# Nanobody variants against an Enterococcus transferase

A phenylalanine projects from a strand of the target, a transferase from Enterococcus, beside a helical stretch rich in tyrosines, lysines and aliphatic side chains. The binder modelled at this site is a 120-residue nanobody.

Target sequence: MGSSERIKIGNNVFIGMKSRILKGVHIGNNVVIGANSLVNKDVSDDCVVAGNLAKVIMSLDEYYKKINNMKNP

Starting binder sequence: QWQLVESGGGLVQAGGSLRLSCTASGFTVAYFPMGWYRQTAGNEREWVALIIIFGKIKYADSVKGRFTISRDNAKNTVYLQMNSLKPEDTAVYYCTAIELEADGELKQYWGQGTPVTVSS

All structures and binding outcomes here are computed, not measured. Numbering runs sequentially along each chain rather than by an antibody scheme, and every mutation is in the binder.

## 1. F32E, I52A and A102Y

Binder F32 in CDR1 rests on target F14, and I52 in CDR2 on target Y64 and I67. In CDR3, A102 makes backbone hydrogen bonds with target A35 and G51. Relative to the start, the mutations together lower predicted affinity.

E32 still meets target F14, but A52 loses target I67 and Y102 loses the bond to target A35. A charge against a ring, reduced packing or a disturbed loop could each be responsible. The start is kept.

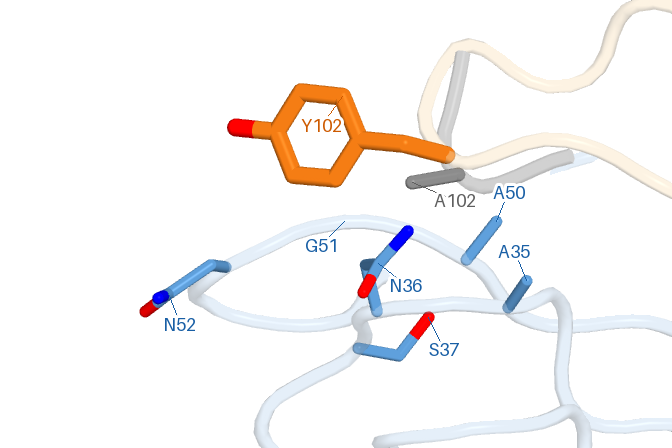
A102Y, with the old side chain gray, the new one orange, and target residues including A35, N36 and G51 blue. In every panel, a dashed line is a polar contact in that particular model; some don't hold up in repeat predictions, and the text doesn't count them.

## 2. K58V

K58 in CDR2 only grazes target N68 and K71. Between this variant and the start, neither is predicted to bind better.

V58 remains marginal, near target K71, which probably explains the tolerance. The mutation is set aside.

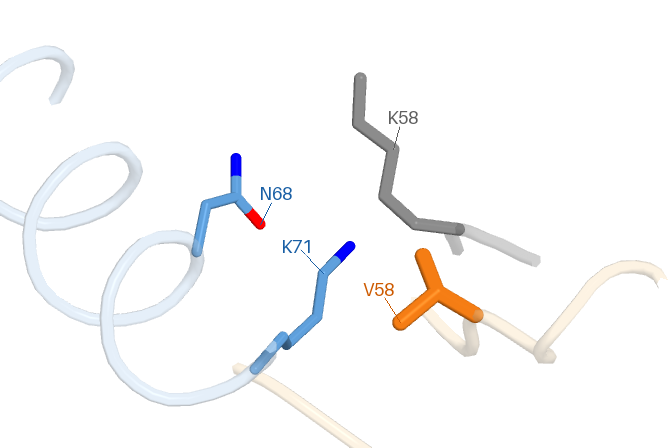
K58V with target N68 and K71.

## 3. P33D

P33 in CDR1 lies against target I67 on the helix. With aspartate here, predicted binding improves.

D33 hydrogen-bonds to target Y63, and binder F27 replaces W2 against target M17. A tyrosine hydroxyl is a good partner for a carboxylate, which may account for the gain. P33D is carried forward.

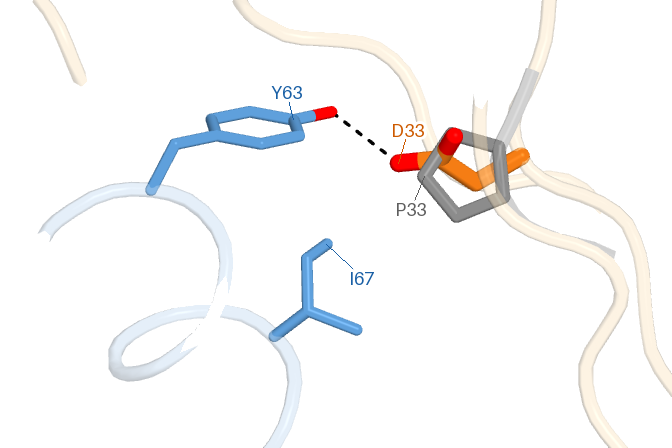
P33D with target Y63 and I67.

## 4. K58V on the D33 design

Binder K58 now brushes only target K71. Should the binder carry K58V, its affinity is expected to hold steady.

V58 has no persistent contact, again suggesting a peripheral position. The best design so far keeps lysine.

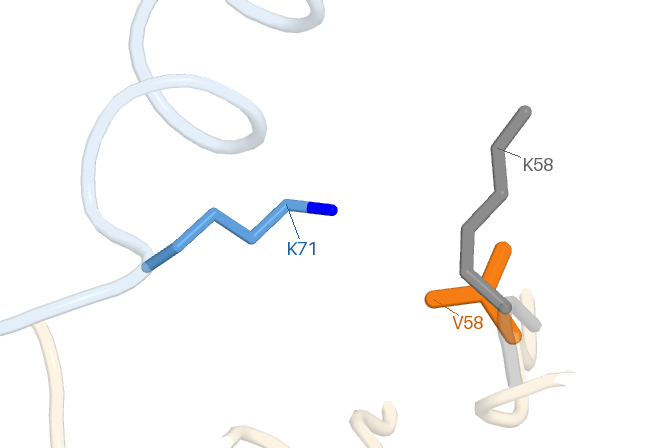
K58V with target K71.

## 5. Y31F

Y31 in CDR1 leans on target F14. Against the best design so far, Y31F leaves predicted affinity at baseline.

F31 keeps that contact, so the hydroxyl appears dispensable. Tyrosine stays.

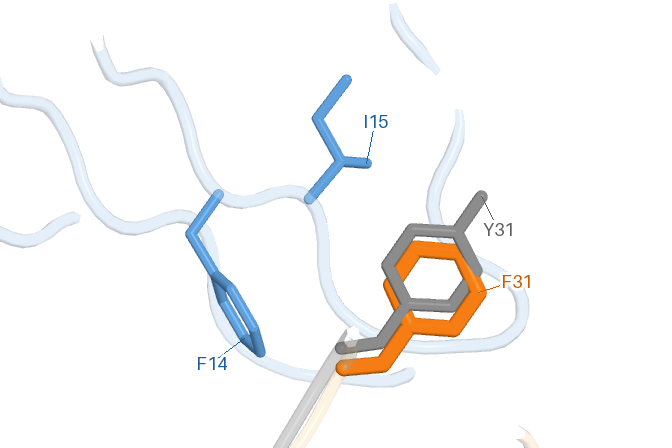
Y31F with target F14 and I15.

## 6. A30S

A30 in CDR1 is just within reach of target F14. Neither the A30S variant nor the best design so far emerges as the better predicted binder.

S30 is similarly remote, probably leaving its hydroxyl little to do. It is not adopted.

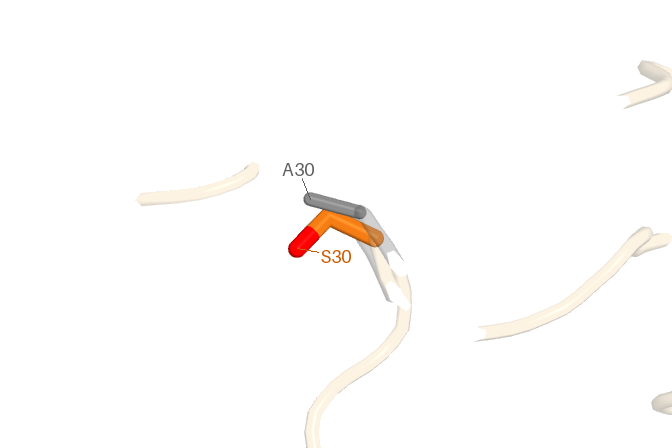
A30S, with no target residue close enough to draw.

## 7. F54G

F54 in CDR2 covers a patch formed by target N12, V13, F14, N30, V32 and L60. When this side chain is removed, computed binding improves.

G54 only skims target N12 and Y64, while binder I53 gains target N30 and V31, and binder D33 gains target F14. Glycine may let the loop settle so that its neighbor covers part of the patch, although contacts are also lost elsewhere. F54G is carried forward with D33.

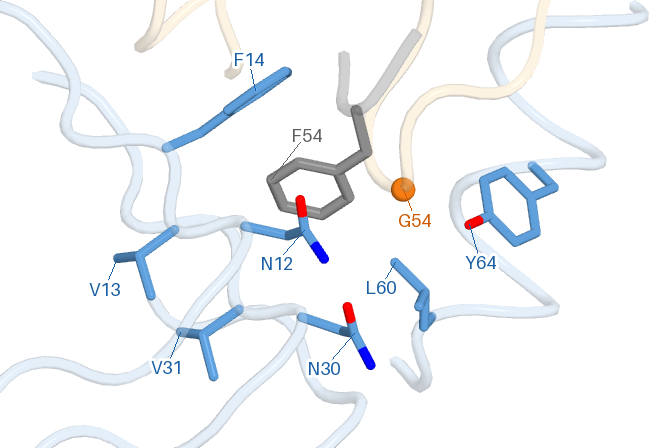
F54G with target residues including N12, F14, N30 and L60.

## 8. D33M, G54F and K58V

Binder D33 touches target F14 and hydrogen-bonds to target Y63, while binder G54 makes little contact and K58 none that lasts. With all three mutations, affinity is predicted to rise sharply.

M33 lies against target I67, F54 covers the patch again, and V58 grazes target K71. Framework W47 gains a hydrogen bond to target N72. Hydrophobic packing on both helix and strands is a plausible cause, but no mutation is isolated. Since glycine outranks phenylalanine alongside D33, the ring's value may depend on residue 33. All three are carried forward.

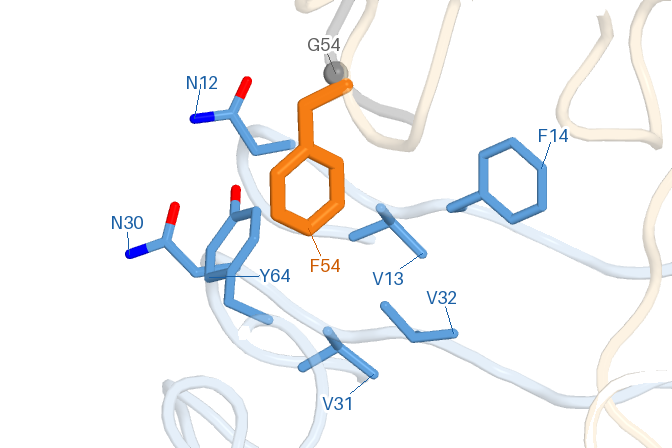
G54F, with the old binder laid onto the new pose, near target N12, F14, N30 and V32.

## 9. L100H

L100 in CDR3 nestles among target G34, I57 and Y63, its backbone bonded to that of target A35. Compared with the best design so far, L100H greatly lowers predicted affinity.

H100 keeps the backbone bond, hydrogen-bonds to target Y63 and reaches target F14 and V32, but loses target I57. Burying a polar ring in this largely nonpolar spot probably costs more than the new contacts return. Leucine stays.

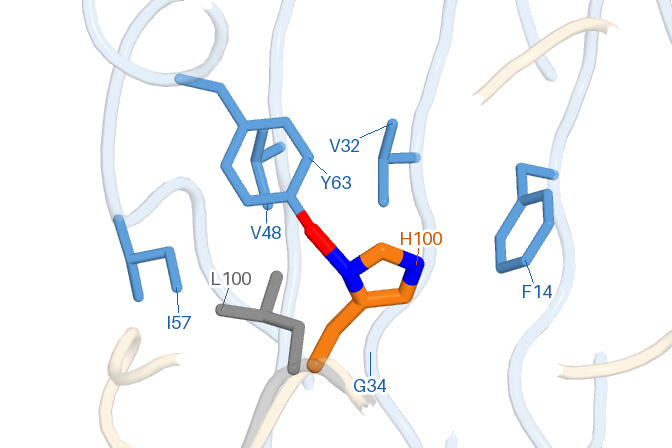
L100H with target residues including V32, G34, I57 and Y63.

## 10. F54E

Binder F54 spans target N12 to F14, N30 to V32, and L60. Of the F54E variant and the best design so far, the latter is by far the better predicted binder.

E54 hardly reaches target N12, and binder I53 loses target V32 and Y63. A carboxylate likely resists burial here and, unlike glycine, offers no extra backbone freedom for repacking. Phenylalanine stays.

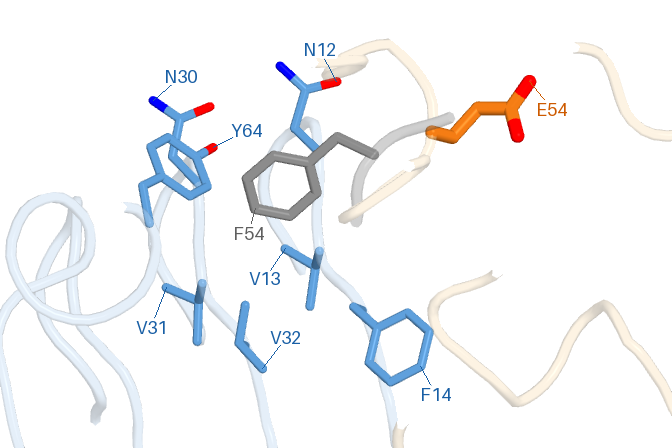
F54E with target residues including N12, F14, N30 and V32.

## 11. E99L

E99 in CDR3 makes only glancing contact with target A35. On its replacement by leucine, modelled binding worsens.

L99 meets target M17 and A35, and binder W2 also reaches target M17, while binder L100 loses target I57. These mixed changes do not clearly explain the decline. Glutamate stays.

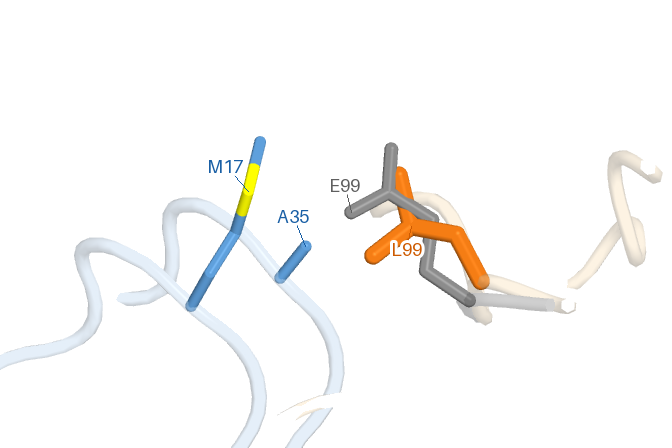
E99L with target M17 and A35.

## 12. F32L, V58T and G104R

Binder F32 now rests on target M17, V58 brushes target K71, and the backbone of G104 in CDR3 hydrogen-bonds to target K66. Should the binder carry all three mutations, its predicted affinity holds steady.

L32 and T58 keep the old contacts. R104 retains its backbone bond, lies along target I57 and M58, and hydrogen-bonds to the target backbone at I57. Losses elsewhere, including the salt bridge from binder E105 to target K66, may offset these gains. None is adopted.

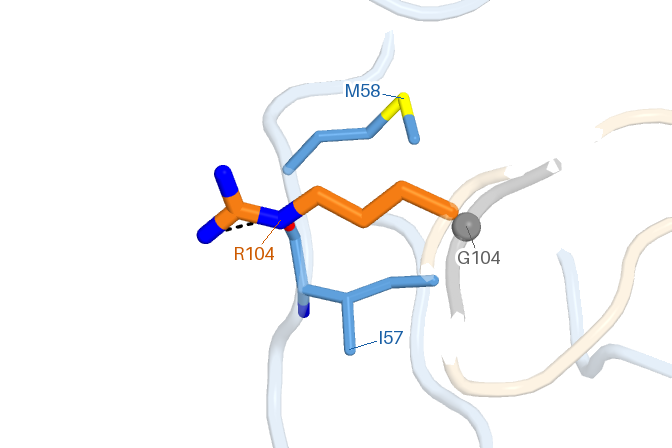
G104R with target I57 and M58.

## 13. T28N

T28 in CDR1 lightly touches target M17. With the best design so far as the baseline, T28N leaves computed affinity about level.

N28 makes no lasting contact, and there was probably little to lose. Threonine stays.

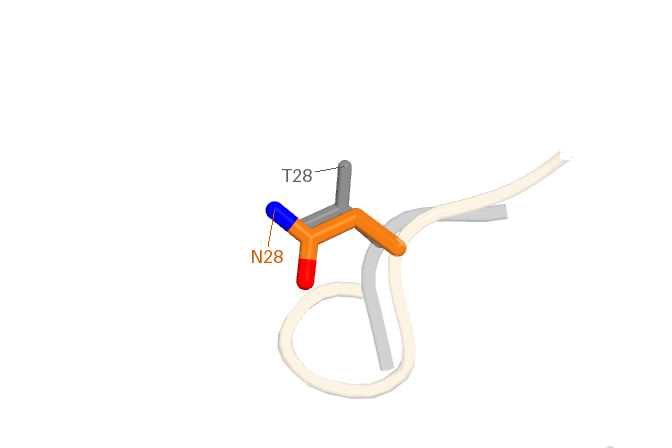
T28N, with no target residue near enough to show.

## 14. F54Q

The ring of binder F54 sits against the target strands and target L60. Between the F54Q variant and the best design so far, the predictions favor the latter.

Q54 touches target N12 and hydrogen-bonds to target N30 and Y64, but leaves most of the patch, and CDR3 loses contacts too. The polar bonds apparently do not repay the lost packing. The mutation is dropped.

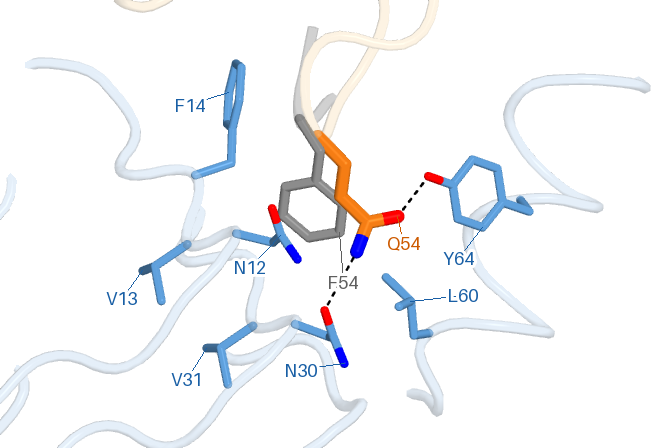
F54Q with target residues including N12, F14, N30 and Y64.

## 15. E105D

E105 in CDR3 forms a salt bridge with target K66. With the shorter acid, predicted binding holds.

D105 scarcely reaches the lysine, suggesting that the bridge adds little, as is common for exposed ion pairs. Glutamate stays.

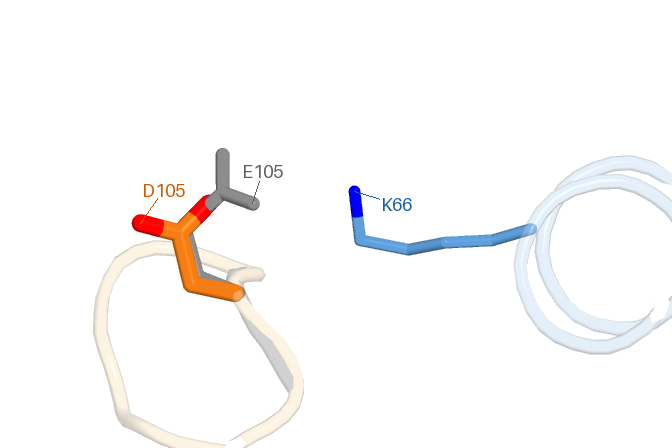
E105D with target K66.

## 16. E99Y

Binder E99 sits at the fringe of target A35. If the binder carries E99Y, its affinity is expected to stay about the same.

Y99 and binder W2 meet target M17, and binder L100 loses target I57. The same loss accompanies E99L, so it cannot alone explain that variant's decline. E99Y is not adopted.

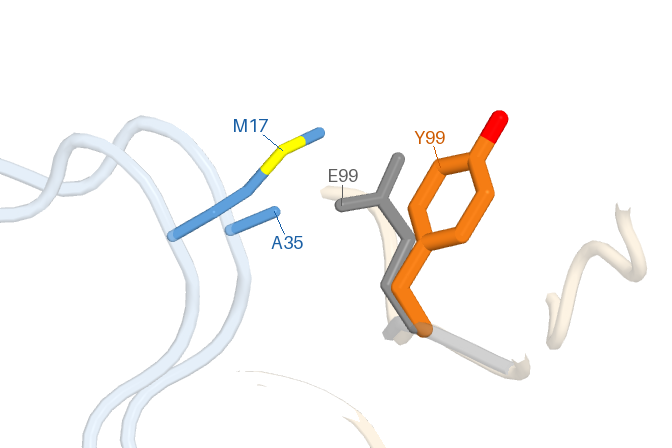
E99Y with target M17 and A35.

## The best design and what the target wants

Variant 8 ranks best overall. It differs from the start by P33M and K58V, has a confidently modelled interface, and is predicted to bind far better.

Final binder sequence: QWQLVESGGGLVQAGGSLRLSCTASGFTVAYFMMGWYRQTAGNEREWVALIIIFGKIVYADSVKGRFTISRDNAKNTVYLQMNSLKPEDTAVYYCTAIELEADGELKQYWGQGTPVTVSS

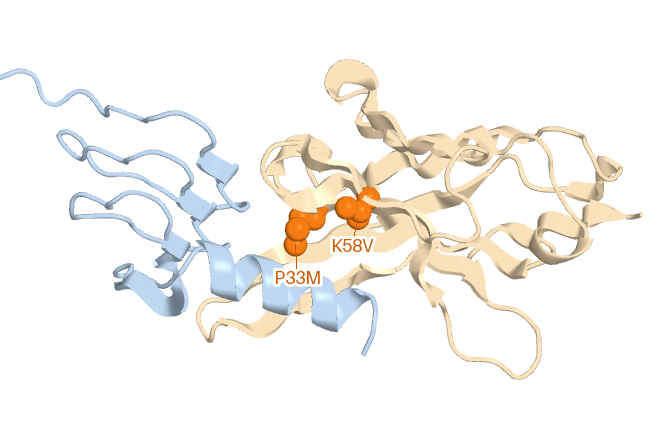
The whole final complex, target pale blue and binder pale orange, with side chains that differ from the start as orange spheres.

The predictions favor nonpolar coverage of the target's strands and neighboring helix. Binder position 100 does much better with leucine than histidine against target G34, I57 and Y63. At binder position 54, phenylalanine is favored over glutamine and especially glutamate when M33 is present, though glycine outranks it alongside D33. At binder position 33, aspartate improves on proline, while methionine against target I67 belongs to the best combination without being tested alone. Binder I53 bridges strands and helix, and binder I98 and L106 cover target M70, although none of these is varied.

The periphery is more permissive: the single mutations at binder positions 28, 30, 31, 58 and 105 leave predicted binding about the same, and position 99 accepts tyrosine but fares worse with leucine. Above all, the predictions favor avoiding polar or charged side chains at binder positions 54 and 100, even where they offer new hydrogen bonds.